# Reshaping an antibody Fv against a GIY-YIG domain

A lysine at the very end of the target chain marks one edge of this site, beside a pair of strands and a helix rich in basic residues. The target is a GIY-YIG domain-containing protein from Bdellovibrionota, and the sequence may cover just one of its domains.

Target: MVLKNKKTSWDVYIIVTKSGRFYTGISLDMRRRFLEHKNNRVKKAKFFRSDPPLKIIYSEQYSTRSEALKREYQIKQMSKSEKRLLVGATK

Starting Fv: VH: QVQLQQSGAELVKPGASVKLSCTPSGFTFTFRYIQWVKQRPEQGLEWIGRINLRNGDTKYDPKFQGKATITADTSSNTAYLQLSSLTSEDTAVYYCASSRSRSRVGQILYYWGQGTTVTVSS VL: DIEMTQSPSSLGVSVGEKVTMSCKSSQNDPESEILDSFLAWYQQKPGQSPKLLIYWGDDRYSGVPDRFTGTGSGTDFTLTISSVKAEDLAVYYCQQSLDDPLTFGAGTKLELK

All structures and binding effects here were computed, not measured. Binder residues are labelled VH or VL and numbered sequentially along each chain, and unlabelled residues belong to the target. Each design was compared with the parent sequence, the best one up to that point.

## Design 1: VH R100S, VL D36S, VL F38Y

Following VH R100S, VL D36S and VL F38Y, the complex was predicted to be more stable. VH R100 had sat near K91, so the neutral serine may have relieved repulsion. VL position 38 moved from I56 to the fringe of M30 and R31, while VL position 36 made no lasting contact before or after. The pose shifted, settling VH V105 against I56, I57 and Y58. This became the parent sequence.

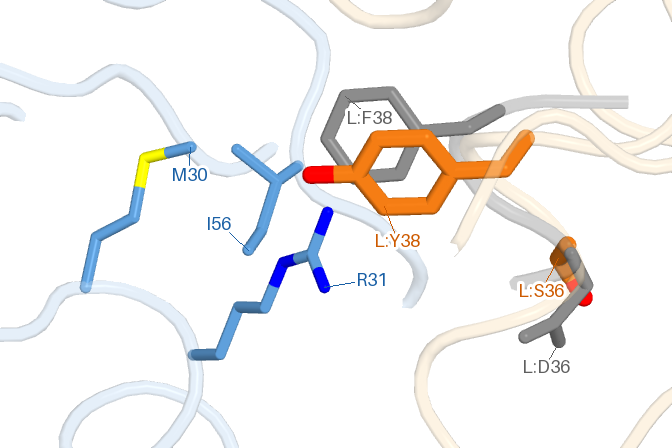
VL F38Y and VL D36S near M30, R31 and I56, with old side chains gray, new ones orange and target residues blue. Throughout, dashed lines are the polar contacts of just the one model drawn; only those that persist from model to model count as bonds in the text.

## Design 2: VH S103R, VH Y110W, VL S37K

Here is what VH S103R, VH Y110W and VL S37K did: they sharply lowered predicted affinity. VH S103 had rested on Y58, VH Y110 on T90, and VL S37 had hydrogen-bonded to the I56 backbone. The variant could not be placed reliably, but larger side chains, two of them positive, may have suited this basic surface poorly. The parent sequence stayed.

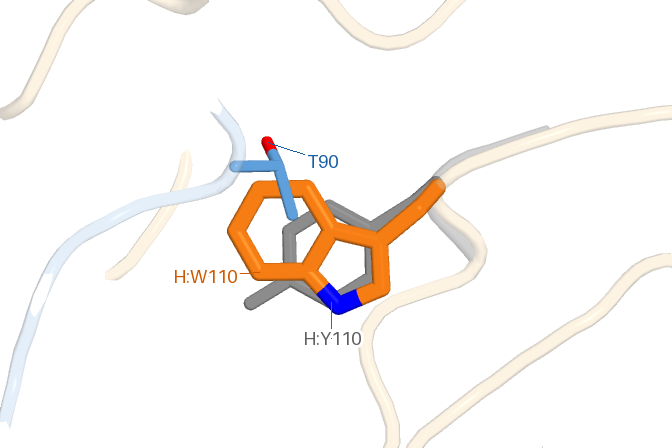
VH Y110W beside T90, overlaid on the parent's pose.

## Design 3: VH V105L, VL Y55W, VL S62E

Engineered into the parent sequence, VH V105L, VL Y55W and VL S62E greatly loosened modelled binding and were dropped. VH V105 had fitted against I56 through Y58, framework residue VL Y55 had touched A89, and VL S62 had grazed T90. Crowding is plausible, though the new pose was too uncertain to show it.

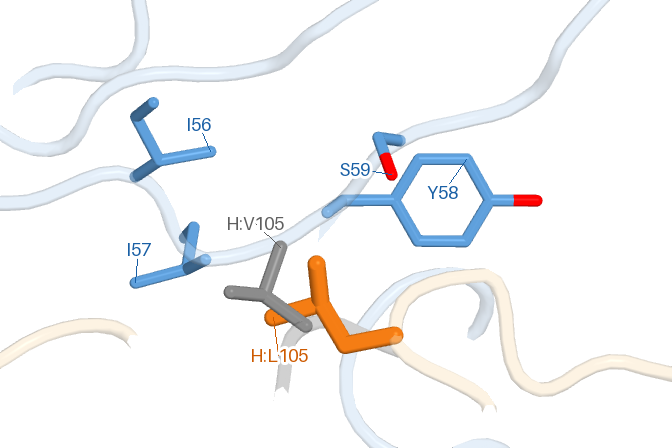
VH V105L with I56, I57, Y58 and S59.

## Design 4: VL Y55Q, VL D58G, VL D59S

With VL Y55Q, D58G and D59S in place, predicted binding was far weaker, and the parent sequence was kept. No dependable pose emerged. The mutations removed the ring beside A89 and both aspartates that had formed salt bridges with K55, probably leaving that lysine without a partner.

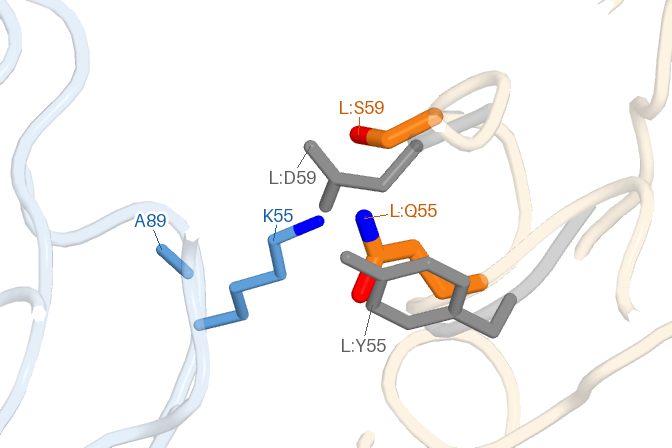
VL Y55Q and VL D59S with K55 and A89.

## Design 5: VL I34P, VL Y61F, VL D99A

The VL I34P, Y61F and D99A variant was predicted to bind much less strongly and was discarded. VL I34 had lain across R31, F34 and L35, and VL Y61 against T90. Proline may have distorted CDR-L1, and alanine could not replace the salt bridge from VL D99 to R31. The new arrangement remained unresolved.

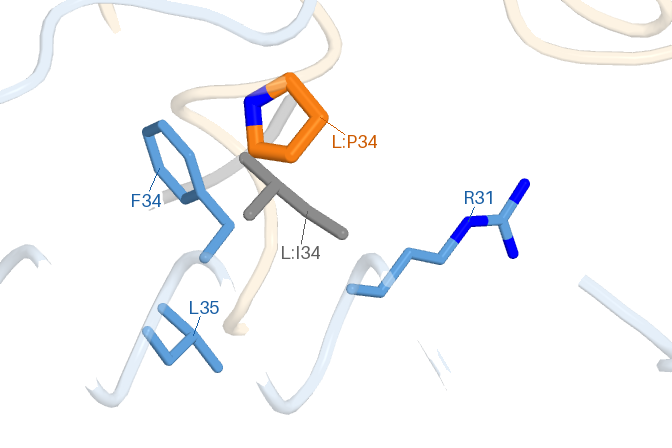
VL I34P with R31, F34 and L35.

## Design 6: VL L98Y, VL D99E

Think of VL L98Y with VL D99E as a predicted downgrade, which left the parent sequence unchanged. The tyrosine kept leucine's backbone hydrogen bond and packing with R31, but the glutamate only brushed that arginine. The lost salt bridge was the likelier cause, suggesting that side-chain length mattered as well as charge.

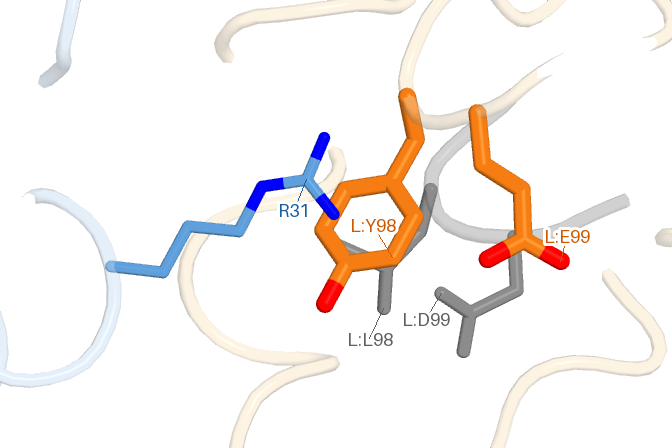
VL L98Y and VL D99E around R31.

## Design 7: VH T30K, VL E33D, VL S37N

Following VH T30K, VL E33D and VL S37N, the modelled complex was far less stable, and the mutations were not kept. VH T30 had made no lasting contact, whereas VL E33 had reached L35 and N39 and VL S37 had lain against I56. Asparagine may have been too large there, but without a trustworthy pose the cause stayed open.

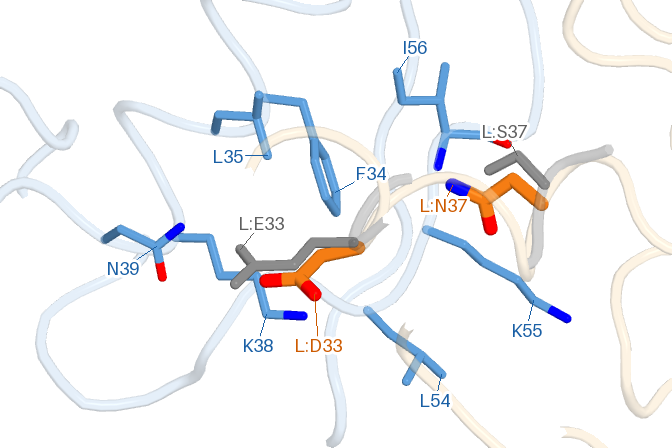
VL E33D and VL S37N near L35, N39 and I56, overlaid on the parent's pose.

## Design 8: VH Y110E, VL Y61E

VH Y110E and VL Y61E together raised predicted affinity. Both tyrosines had leaned on T90, and both glutamates instead formed salt bridges with K91, giving the terminal lysine a complementary charge from each chain. VH I108 also met K91, and VH S100 gained a hydrogen bond to the T90 backbone. This design became the parent sequence.

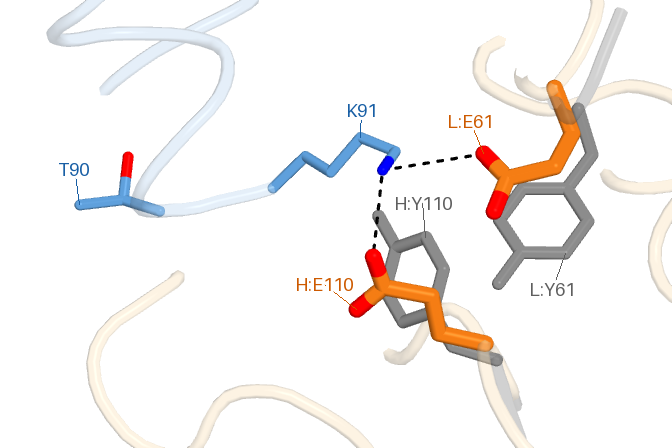
VH Y110E and VL Y61E with T90 and K91.

## Design 9: VH R102H, VL D58Y

Introduced into the parent sequence, VH R102H and VL D58Y loosened predicted binding considerably and were set aside. The histidine lay against Y58, E60 and T90, making closer contact than the arginine had. However, VL Y58 only skimmed L54 and K55, so the loss of the aspartate's salt bridge to K55 probably outweighed any gain.

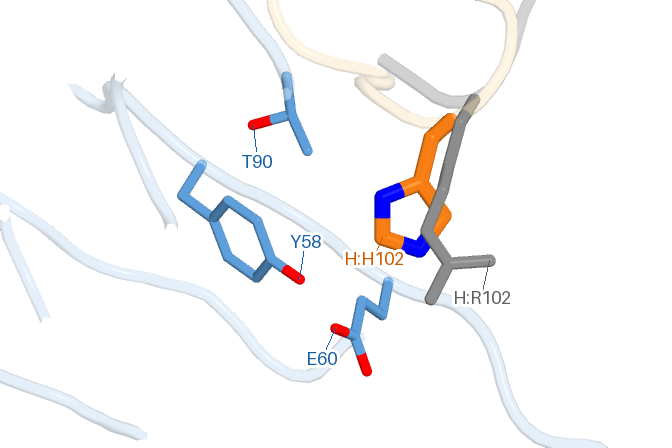
VH R102H with Y58, E60 and T90.

## Design 10: VH S100A, VL P30R, VL L98G

With VH S100A, VL P30R and VL L98G in place, computed binding was far weaker, so the parent sequence stood. Alanine lacked the hydroxyl for bonding to the T90 backbone, and glycine had no side chain to cover R31. Arginine added positive charge where proline had grazed L35. No reliable pose was available to distinguish these explanations.

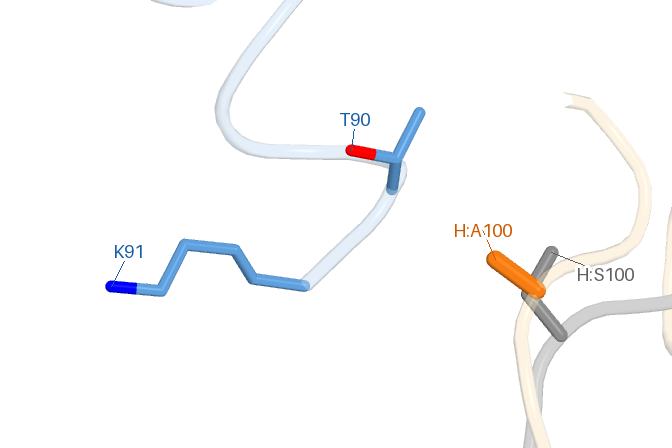
VH S100A with T90 and K91.

## Design 11: VL E33L, VL I34L, VL G57A

The VL E33L, I34L and G57A variant was predicted to bind more strongly and became the parent sequence. VL L33 stayed on L35 but gave up the hydrogen bond to N39, and VL L34 kept R31 and F34 but left L35. VL position 57 had no lasting contact either way. Backbone hydrogen bonds involving VH S100 and VH R104 also disappeared, so the contacts did not explain the gain.

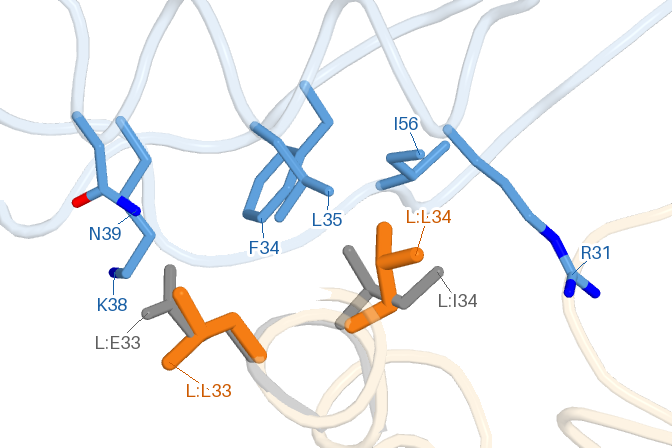
VL I34L and VL E33L with R31, F34, L35 and N39.

## Design 12: VH R102Y, VL L34D, VL L98Y

Think of VH R102Y, VL L34D and VL L98Y as a predicted upgrade, carried forward as the parent sequence. VH Y102 rested on T90, which the arginine had only brushed. VL D34 left R31 but kept F34 and added a salt bridge to K38, while VL Y98 added packing to its backbone hydrogen bond with R31. VH V105 gained S59, and VL L33 drew away from L35. Better charge matching and aromatic packing may both have contributed.

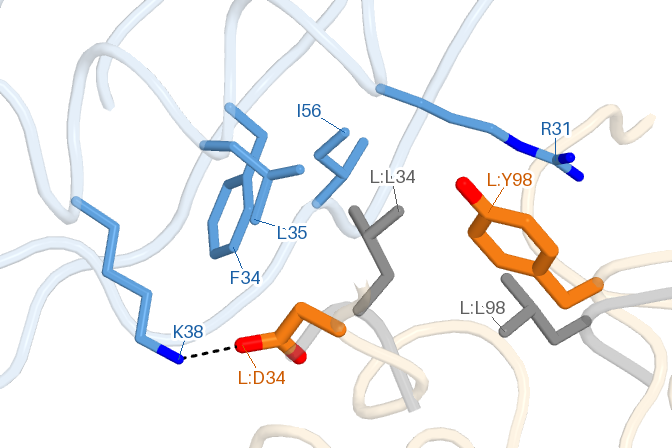
VL L34D and VL L98Y with R31, F34 and K38.

## Design 13: VL E31L, VL Y38F, VL Y98L

Following VL E31L, Y38F and Y98L, the complex was predicted to be much less stable, and the parent sequence was retained. VL L31 lay against R31 and R32, where the glutamate had skirted L35 and N39. VL L98 kept its R31 contacts, but VL F38 lacked the hydroxyl that had bonded to that arginine. VH V105 also left I56 through Y58, a loss that new CDR-H3 bonds to S59 and Q61 apparently did not offset.

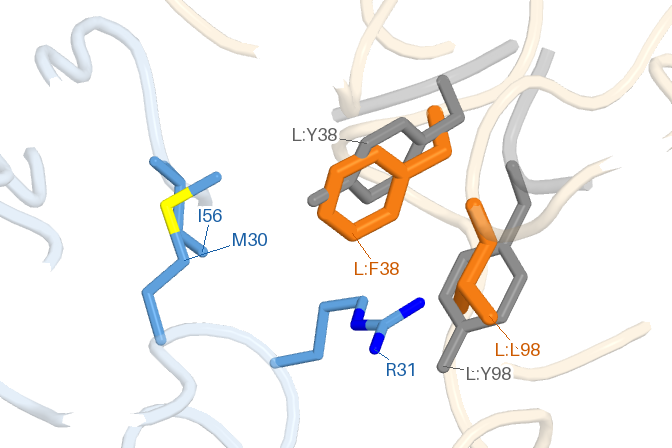
VL Y38F and VL Y98L with M30, R31 and I56.

## Design 14: VH S100R, VH R104N, VL Y98W

VH S100R, VH R104N and VL Y98W lowered predicted affinity steeply and were abandoned. VH R100 bonded to the backbone of A89 instead of T90, and the shorter VH N104 lost the hydrogen bond to Q61. VL W98 spread from R31 onto F34 and L35, yet VL Y38 lost its bond to R31 and VH V105 slipped off I57 and S59. The larger side chains may have displaced their neighbours.

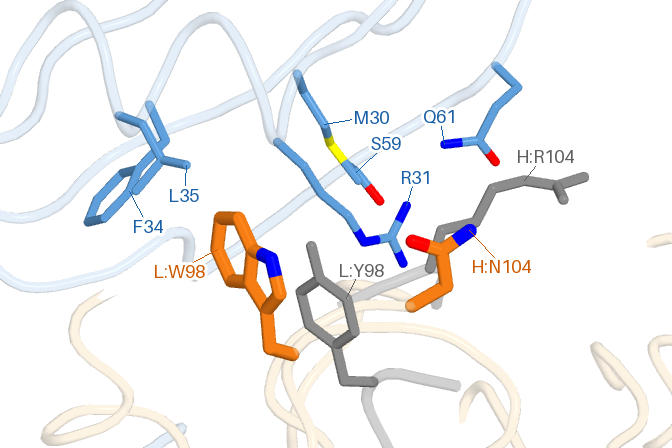
VH R104N and VL Y98W with R31, F34, L35 and Q61.

## Design 15: VL L33Q, VL D34Y, VL Y55W

Built into the parent sequence, VL L33Q, D34Y and Y55W greatly weakened modelled binding and went no further. VL L33 had been marginal at L35, but the tyrosine removed the charge that paired with K38, and the tryptophan enlarged a ring already against K91. Either could have mattered, as the variant's placement was uncertain.

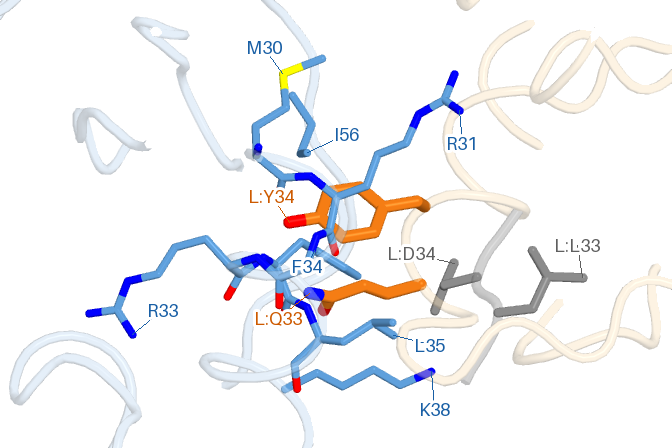
VL D34Y and VL L33Q near F34, L35 and K38, overlaid on the parent's pose.

## Design 16: VH F29R, VL Y38Q

With VH F29R and VL Y38Q in place, predicted binding fell far below that of the parent sequence, which stayed. VH F29 had covered A89, and VL Y38 had both lain against R31 and hydrogen-bonded to it. Polar, flexible chains were probably poor substitutes for these rings, although no convincing pose was found.

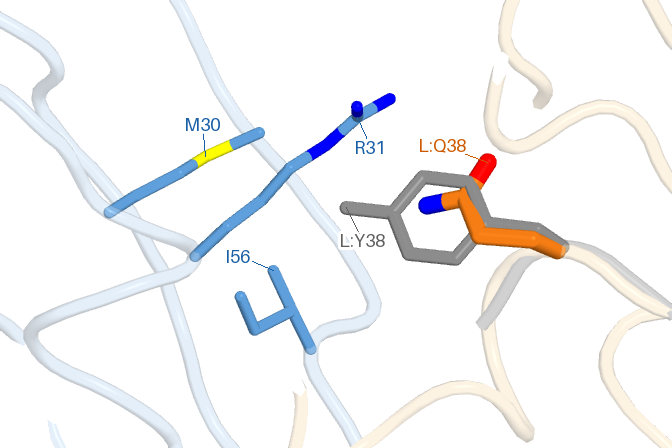
VL Y38Q near M30, R31 and I56, overlaid on the parent's pose.

## Design 17: VH F29H, VL Y55R

The VH F29H and VL Y55R variant was expected to bind far less strongly and was not adopted. The histidine lost contact with A89. The arginine still touched K91 but brought a positive charge beside it, which was probably repulsive. CDR-H3 packing against T90, Q61 and S59 was lost too.

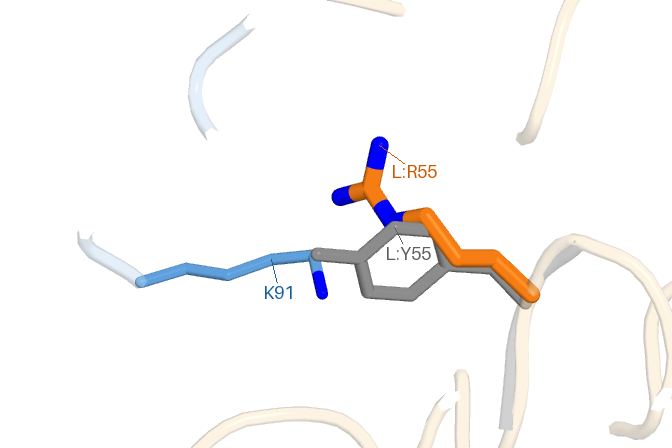
VL Y55R beside K91.

## What the predictions favor at this site

Design 12 was the best overall, combining the mutations of designs 1, 8, 11 and 12. It had a confidently modelled interface and was predicted to bind far better than the starting Fv.

Final Fv: VH: QVQLQQSGAELVKPGASVKLSCTPSGFTFTFRYIQWVKQRPEQGLEWIGRINLRNGDTKYDPKFQGKATITADTSSNTAYLQLSSLTSEDTAVYYCASSSSYSRVGQILEYWGQGTTVTVSS VL: DIEMTQSPSSLGVSVGEKVTMSCKSSQNDPESLDLSSYLAWYQQKPGQSPKLLIYWADDRESGVPDRFTGTGSGTDFTLTISSVKAEDLAVYYCQQSYDDPLTFGAGTKLELK

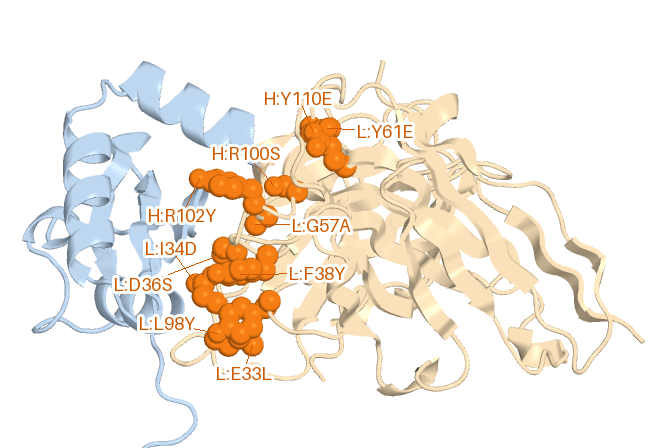
The final complex, with the target pale blue, the binder pale orange and side chains that differ from the start as orange spheres.

Because mutations always came in groups, the role of each position is an inference. Above all, the predictions favor acidic partners for the target's basic residues: VH E110 and VL E61 for K91, VL D58 and D59 for K55, VL D34 for K38, and VL D99 for R31.

Around these pairs, they favor aromatic rings: VL Y38 and Y98 at R31, VL Y55 and W56 at K91, VH F29 at A89, and VH Y102 at T90. Compact side chains suit the strands, with VH V105 along I56 through S59 and VL S37 at the I56 backbone. VH S100 supplies a small hydrogen-bonding group at T90, and VH R104 the reach to bond with Q61.

The predictions argue against adding positive charge near K91, removing or lengthening the paired aspartates, replacing VH F29 or VL Y38 and Y55, and enlarging the small residues that lie against the strands.